The binder covers a patch of the Mesorhizobium translation repressor RelE where a strand near the N-terminus lies beside two helical stretches. The surface mixes charged side chains with nonpolar ones. Every structure and every effect on binding described here is a computed prediction, and none is measured.

Target sequence: MTWRVEFTPRAEKDIERLSTKDQRRILEFLNQRVSAHPNPRALAKRLTGTKEEAWRFRVGDHRIITQFQDSRLVVLVVEVGNRREVYR

Starting binder, a 123-residue nanobody: QVQLVETGGGLVQPGGSLRLSCTASGFLFILYYMYWVRQAPGKGLEWLSEINPDGSSTSYADSVKGRFTISRDNAKNTLYLQMNSLQPDDTAVYFCAKQNVGVPPRDVEDHYWGQGTQVTVSS

The two are predicted to dock like this:
Amino acid sequence: MTWRVEFTPRAEKDIERLSTKDQRRILEFLNQRVSAHPNPRALAKRLTGTKEEAWRFRVGDHRIITQFQDSRLVVLVVEVGNRREVYR
Amino acid sequence: QVQLVETGGGLVQPGGSLRLSCTASGFLFILYYMYWVRQAPGKGLEWLSEINPDGSSTSYADSVKGRFTISRDNAKNTLYLQMNSLQPDDTAVYFCAKQNVGVPPRDVEDHYWGQGTQVTVSS
Repeated sequence: MTWRVEFTPRAEKDIERLSTKDQRRILEFLNQRVSAHPNPRALAKRLTGTKEEAWRFRVGDHRIITQFQDSRLVVLVVEVGNRREVYR
Repeated sequence: QVQLVETGGGLVQPGGSLRLSCTASGFLFILYYMYWVRQAPGKGLEWLSEINPDGSSTSYADSVKGRFTISRDNAKNTLYLQMNSLQPDDTAVYFCAKQNVGVPPRDVEDHYWGQGTQVTVSS
């Protein structure tokens, strides 16, 4: 079962600010490991205290905040940040 | 603003080959599924092919499978369609298209597309 990875406008802006190396690393993780995984939630941590169900992946020093749309088999990336910058 | 510019169309004999290119700007190309679609004279849009963001997964309509190959060069922000064994019924305007997030893949008319390039297959 293959999940499609999609990005919000916010997530696109977040990724655009990263180095080419970090963009490649994040996209390889999402498109090769997450997309092909039978249960991609197993690679993530569920966030608590959010109004909508949200899940966090980690790639290097970056956090990738996602939402799962199970009926469409989509992993929607809503935010990408460095752990030192996202919480400022 | 999203810009997609298709090139490489032309007149070709049956059995011939063409390679189409699509240069993208105005968005972060590496994030998006890209598509090729075509519109034959007097007909609607026909989805032909899809490629995922890193180029690792492709799919094709049955009408072109085995003859057409989609690829992308993310360093050049360019999408390609290699077309082999062309036949007269491949005559159409060919468009590349960018995924519009939140629009189902089946809604090809609602994605972003370029101006198109004419391919004519005739003796």

Numbering runs sequentially along each chain, with no antibody scheme. At the start, the binder's CDR1 lies against target Phe7 and the helical residues Glu12, Ile15, Glu16 and Leu27. Binder Tyr33, Tyr35 and Glu50 gather around Arg4 on the target's strand, and CDR3 reaches its Glu6 and Phe7. Each design is made from the best design so far.

The first design is p.Tyr32Ala/p.Gln99Asn. Binder Tyr32 in CDR1 rests against target Glu12 and hydrogen-bonds to it, while Gln99 in CDR3 hydrogen-bonds to target Glu6. This form of the binder is predicted to grip the target far more tightly, and both substitutions carry forward. Ala32 makes no lasting contact, Asn99 only grazes Glu6, and binder Val101 loses its packing against target Phe7. Binder Tyr33, however, gains a hydrogen bond to the backbone of target Val5. The binder may be settling better along the strand, though neither substitution can be credited alone.

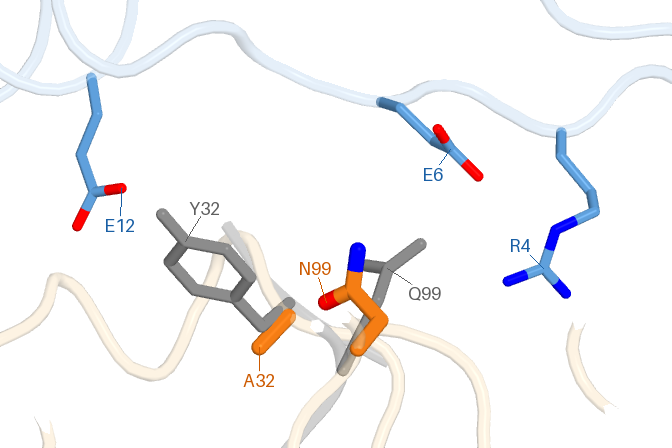
Substitutions p.Tyr32Ala/p.Gln99Asn, with old side chains in gray, new ones in orange, and target Arg4, Glu6 and Glu12 in blue. Each close-up shows one of several predicted models, with close polar atoms joined by dashes; the text goes by what most predictions agree on, which may be fewer bonds.

Next comes p.Tyr33Ser/p.Val103Tyr. Binder Tyr33 lies against target Arg4 and bonds to the Val5 backbone, while Val103 in CDR3 brushes target Arg72. The computed verdict is strongly detrimental. No reliable bound arrangement emerges. Serine keeps a hydroxyl but lacks the ring and its reach, a plausible cause, although the added bulk at position 103 could also contribute.

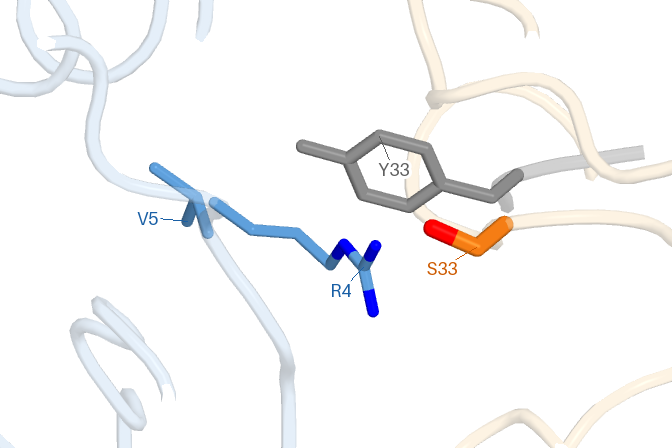
Substitution p.Tyr33Ser with target Arg4 and Val5.

In p.Phe27His/p.Val101His, two lightly engaged binder residues change: Phe27 in CDR1 skims target Glu12, and Val101 in CDR3 skims target Glu6, Phe7 and Leu76. Note on this pair: it greatly weakens predicted affinity. The binder can no longer be placed with confidence. Polar histidine may suit one or both sites poorly, but such faint original contacts do not explain the size of the loss.

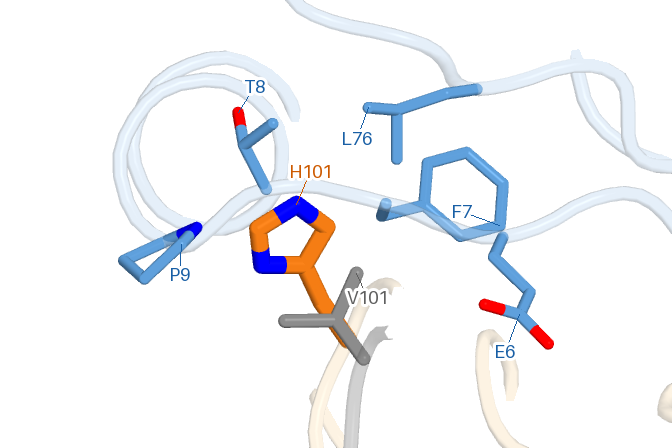
Substitution p.Val101His with target Glu6, Phe7, Thr8, Pro9 and Leu76.

Substitution p.Ile30Gly acts on a CDR1 side chain that sits against Leu27 on a target helix. In a word, the prediction is worse. Gly30 makes only glancing contact with target Leu27 and Asn31, while binder Asp54 gains packing against Asn31. That gain apparently does not repay the lost hydrophobic contact, and glycine may also loosen the loop.

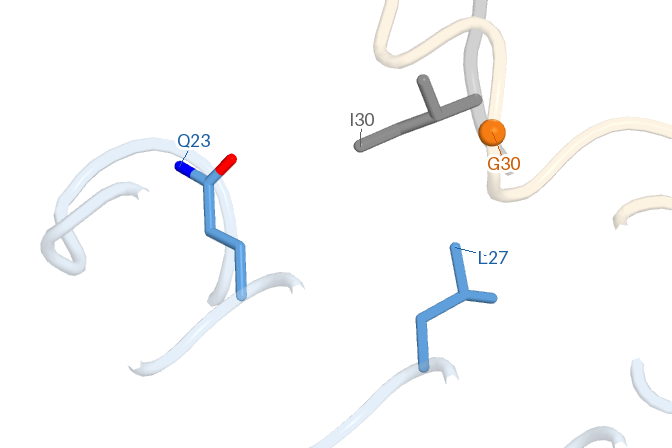
Substitution p.Ile30Gly with target Gln23 and Leu27.

Design p.Tyr35Glu/p.Glu50Trp changes two partners of target Arg4: binder Tyr35 hydrogen-bonds to it, and Glu50 in CDR2 forms a salt bridge with it. When binding is modelled, the pair hurts it badly. The complex has no dependable geometry. Replacing the arginine's counter-charge with a bulky indole is a likely cause, and a new acid at position 35 offers no rescue, though the two effects cannot be separated.

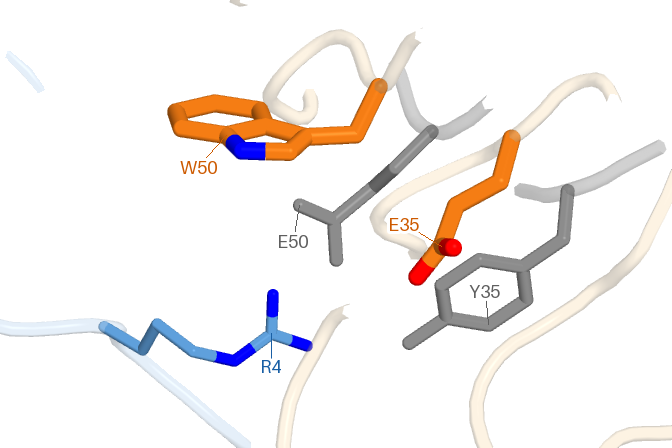
Substitutions p.Tyr35Glu/p.Glu50Trp with target Arg4.

Both substitutions in p.Val103Ser/p.Glu109Gly fall in CDR3, where Val103 just reaches target Arg72 and Glu109 has no persistent target contact. What they produce is much weaker predicted binding. Ser103 still brushes Arg72 and Gly109 remains unengaged, so the contacts do not explain the result. A change in loop shape or flexibility is possible.

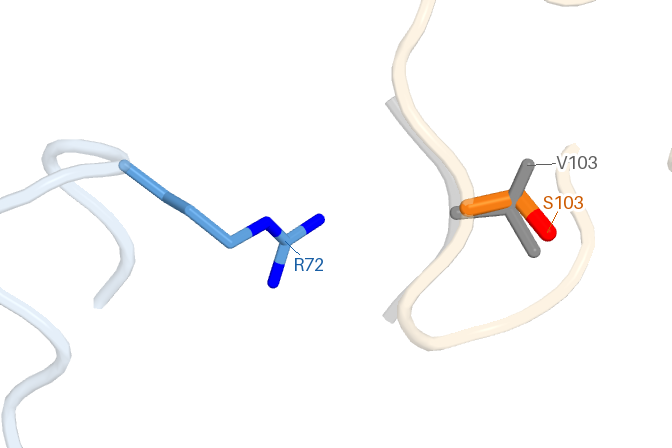
Substitution p.Val103Ser with target Arg72.

Design p.Glu50Tyr/p.Val101Lys replaces the binder's salt-bridge partner for target Arg4, along with the valine lying loosely by target Glu6, Phe7 and Leu76. This form is expected to grip the target far less tightly. Its position on the target is unresolved. As with tryptophan, tyrosine at position 50 removes the negative charge facing Arg4, which suggests that the salt bridge matters. Lys101 may carry a cost of its own.

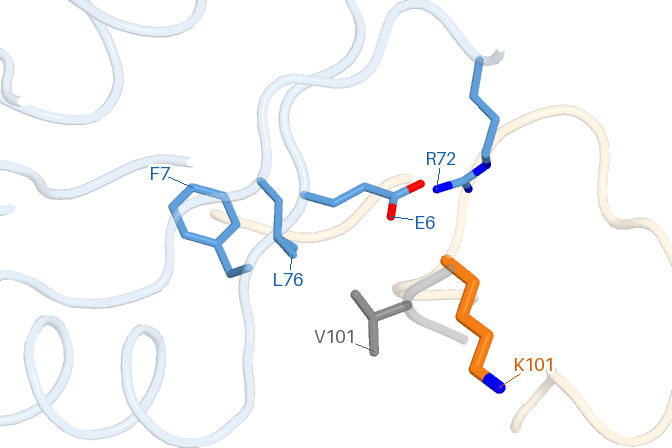
Substitution p.Val101Lys with target Glu6, Phe7, Arg72 and Leu76.

Design p.Tyr33Gly/p.Gly102Leu alters two contacts with the target's strand. Binder Tyr33 engages Arg4 and Val5, and the backbone of Gly102 in CDR3 hydrogen-bonds to Glu6. The verdict on predicted binding is severely detrimental. No trustworthy placement is found. Losing the tyrosine ring and adding a side chain where the loop closely approaches the strand could each be responsible.

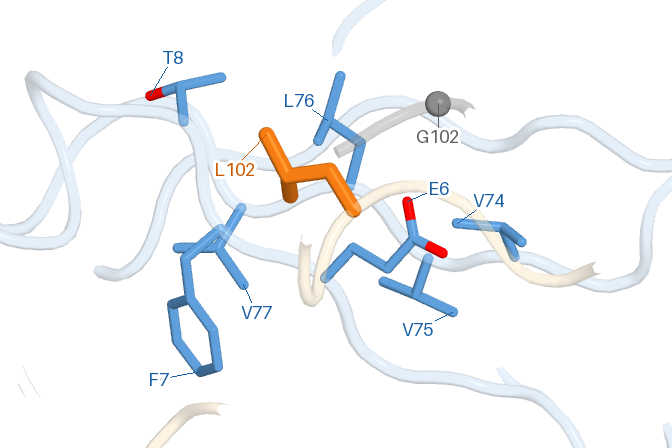
Substitution p.Gly102Leu, laid onto the earlier design's pose, with target Glu6 to Thr8 and Val74 to Val77.

In p.Leu28Asn/p.Tyr35Gln, the original binder Leu28 nestles among target Glu12, Ile15 and Glu16 and bonds to Glu12 through its backbone, while Tyr35 hydrogen-bonds to target Arg4. Note on this design: modelled affinity falls sharply. Asn28 touches and hydrogen-bonds to Glu16 but gives up Glu12 and Ile15. Gln35 holds no stable contact, and binder Leu31 also comes off Ile15. The new polar bond seems a poor trade for nonpolar packing on the helix, though position 35 may share the blame.

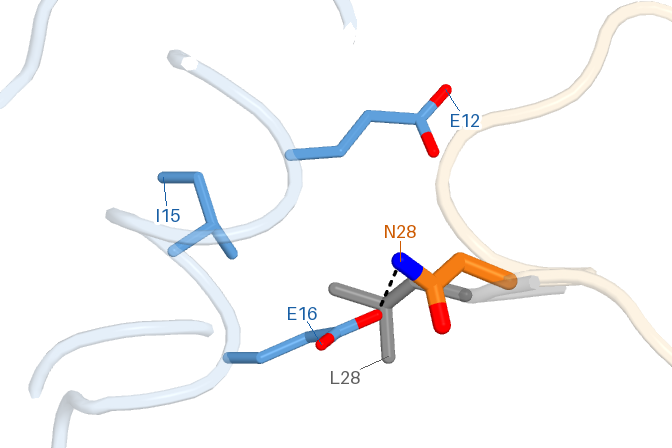
Substitution p.Leu28Asn with target Glu12, Ile15 and Glu16.

Substitution p.Phe27Val changes the CDR1 ring that lightly meets target Glu12. Summed up in a word, predicted binding is worse. Val27 has no lasting contact with the target. Since so little direct contact is lost, phenylalanine may serve mainly to support the shape of CDR1.

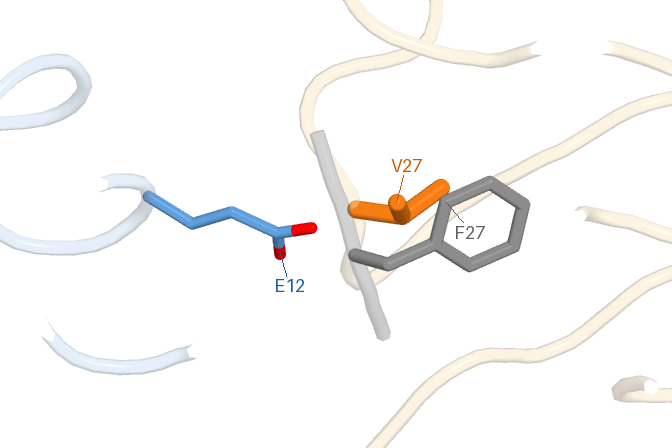
Substitution p.Phe27Val with target Glu12.

Substitution p.Leu28Ile puts an isomer in place of the binder leucine that lies against target Glu12, Ile15 and Glu16. Evaluated by computation, it hurts binding. Ile28 keeps the backbone hydrogen bond and the packing against both glutamates, but no longer rests on Ile15. Asparagine loses that same contact, which suggests that reaching Ile15 takes leucine's shape as well as its nonpolar character.

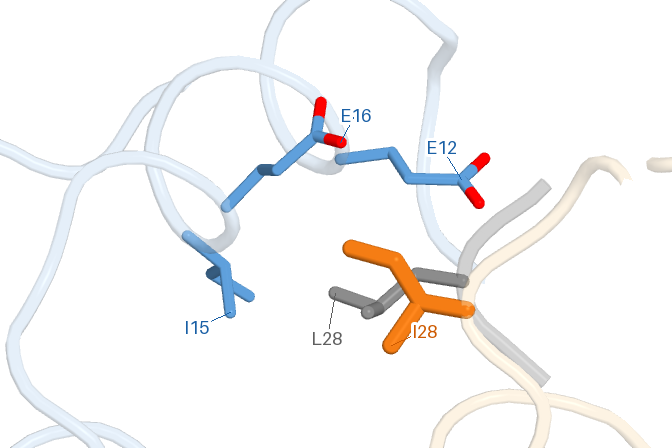
Substitution p.Leu28Ile with target Glu12, Ile15 and Glu16.

With p.Tyr33Glu, the only change is to the binder residue that lies along target Arg4 and bonds to the Val5 backbone. The result is far weaker modelled binding. No convincing complex forms. An acid could in principle pair with arginine, but this site appears to need tyrosine's flat ring and the hydroxyl at its tip. That reading also fits the designs carrying serine or glycine here.

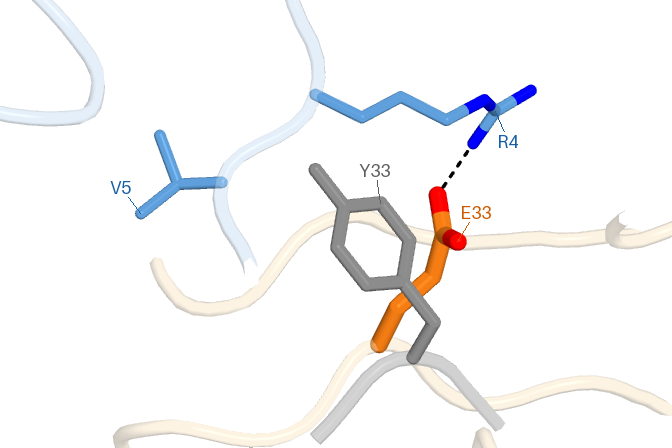
Substitution p.Tyr33Glu with target Arg4 and Val5.

Substitution p.Pro53Leu lies in CDR2, where the proline makes marginal contact with target Asn31. The leucine form is predicted to grip the target more tightly, and it becomes the best design so far. Leu53 now packs against target Phe7. The longer nonpolar side chain probably buries more of this ring, which binder Leu31 also touches.

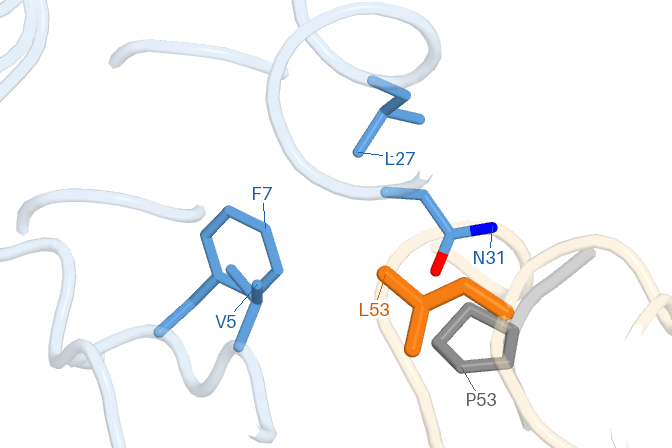
Substitution p.Pro53Leu with target Val5, Phe7, Leu27 and Asn31.

Next is p.Gly102Tyr, at the CDR3 residue whose backbone hydrogen-bonds to target Glu6. The modelled verdict is highly detrimental. Tyr102 loses the bond and finds no steady partner, although binder Val101 gains packing against Glu6. Glycine may permit a backbone conformation, or a close approach, that a large side chain prevents.

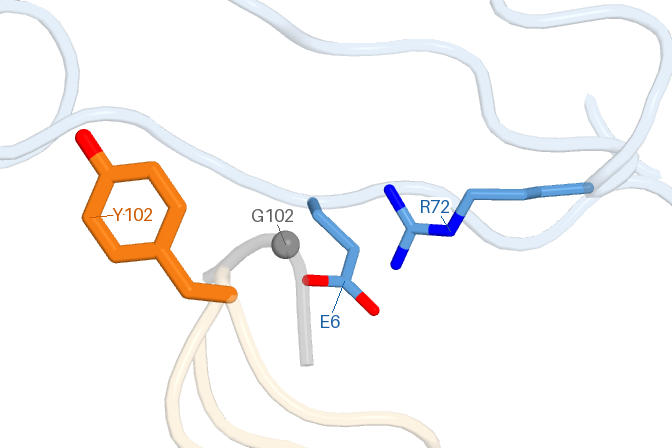
Substitution p.Gly102Tyr with target Glu6 and Arg72.

Substitution p.Asp110Gly changes a CDR3 residue with no sustained target contact. Note on this one: it improves predicted affinity, and it carries forward. Gly110 does not engage the target either, so the contacts offer no explanation. An indirect effect on the loop is conceivable. Glycine at neighboring position 109 belongs to a much poorer design, so no general rule about removing acids follows.

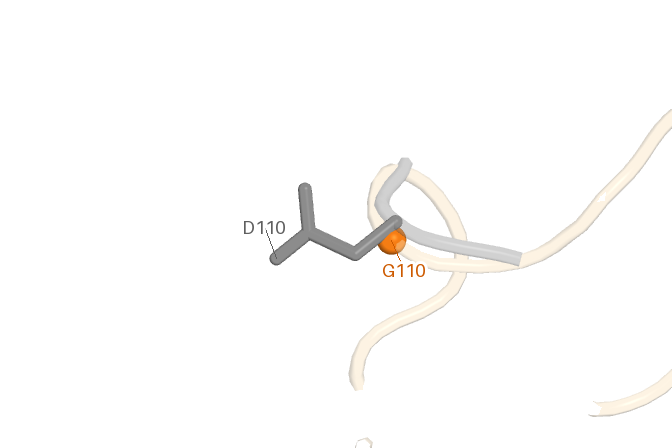
Substitution p.Asp110Gly, with no target residue near enough to be drawn.

Substitution p.Gly102Arg puts a positively charged side chain on the binder residue whose backbone bonds to target Glu6. Put briefly, predicted binding is far worse. Arg102 forms no salt bridge with the glutamate, and the backbone bond disappears. Together with the leucine and tyrosine designs, this suggests that glycine's small size or backbone freedom matters more here than a complementary charge.

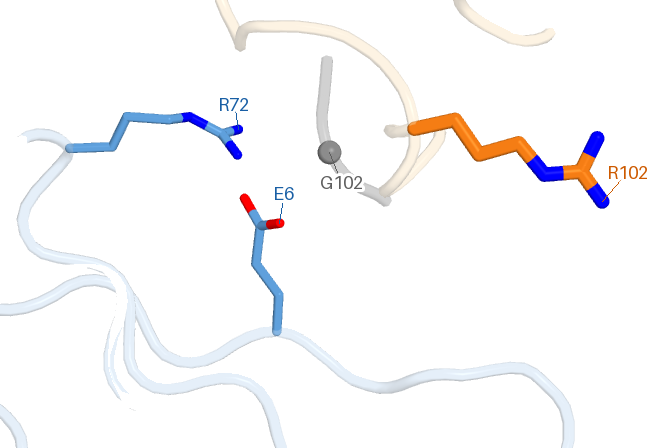
Substitution p.Gly102Arg with target Glu6 and Arg72.

Design p.Ala32Tyr/p.Tyr35His returns tyrosine to binder position 32, where alanine has no regular contact, and replaces the Tyr35 that hydrogen-bonds to target Arg4. When binding is modelled, the pair helps it, and this is now the best design so far. Tyr32 again rests against target Glu12 and hydrogen-bonds to it. His35 only grazes Arg4, but binder Asn99 gains a hydrogen bond to that arginine, and Val101 packs against target Glu6. The design plausibly benefits from recovering the helix contact while keeping Arg4 supplied with partners, though neither substitution is tested alone.

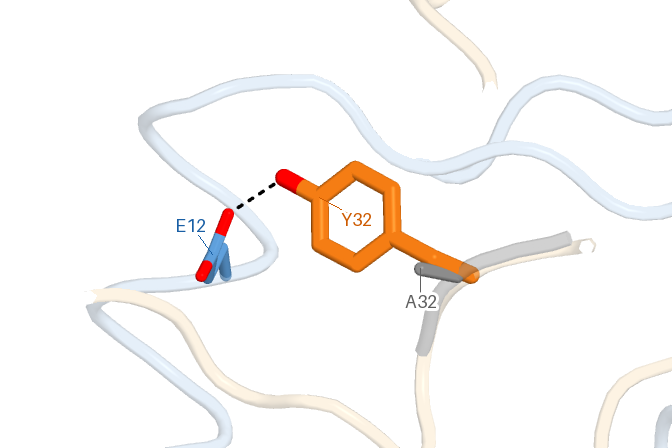
Substitution p.Ala32Tyr with target Glu12.

Design p.Tyr33Arg/p.Asn99Val changes two binder residues beside target Arg4. Tyr33 lies against it and bonds to the target's Val5 backbone, while Asn99 hydrogen-bonds to the arginine. What the pair produces is much weaker predicted binding. The binder finds no well-defined position. Arg33 may repel Arg4, and valine's side chain cannot hydrogen-bond. Either could contribute, though every design lacking Tyr33 fares similarly.

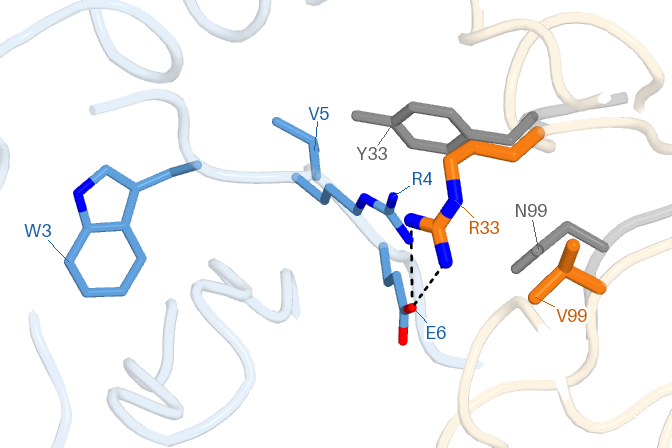
Substitutions p.Tyr33Arg/p.Asn99Val with target Trp3, Arg4, Val5 and Glu6.

The best design overall carries p.Tyr35His/p.Pro53Leu/p.Gln99Asn/p.Asp110Gly, with position 32 back at its original tyrosine. It is predicted to bind far better than the starting binder, and its interface is modelled with confidence.

Final binder: QVQLVETGGGLVQPGGSLRLSCTASGFLFILYYMHWVRQAPGKGLEWLSEINLDGSSTSYADSVKGRFTISRDNAKNTLYLQMNSLQPDDTAVYFCAKNNVGVPPRDVEGHYWGQGTQVTVSS

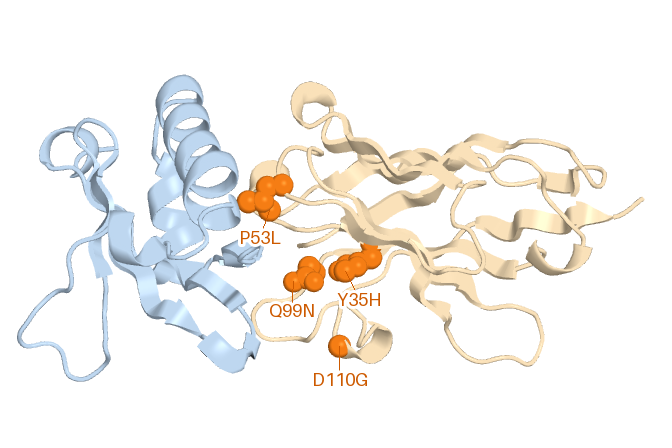
The whole final complex, with the target in pale blue, the binder in pale orange, and side chains that differ from the start as orange spheres.

Along the target's strand, the predictions favor a binder that surrounds Arg4 with a tyrosine at position 33, an acid at 50 and a hydrogen-bonding asparagine at 99, with histidine accepted at 35. Binder Tyr33 also holds the backbone of target Val5, and glycine at 102 allows a backbone bond to target Glu6. Over target Phe7, Ile15 and Leu27, they favor the binder's nonpolar Leu28, Ile30, Leu31 and Leu53, with Phe27 retained and Tyr32 bonding to target Glu12. Glycine is preferred at binder position 110, for reasons the contacts do not reveal. The predictions argue against replacing Tyr33, adding bulk at 102, or shrinking or reshaping the side chains at 27, 28 and 30. On the less direct evidence of paired substitutions, they also disfavor removing the acid at 50 or placing a polar or charged residue at 101.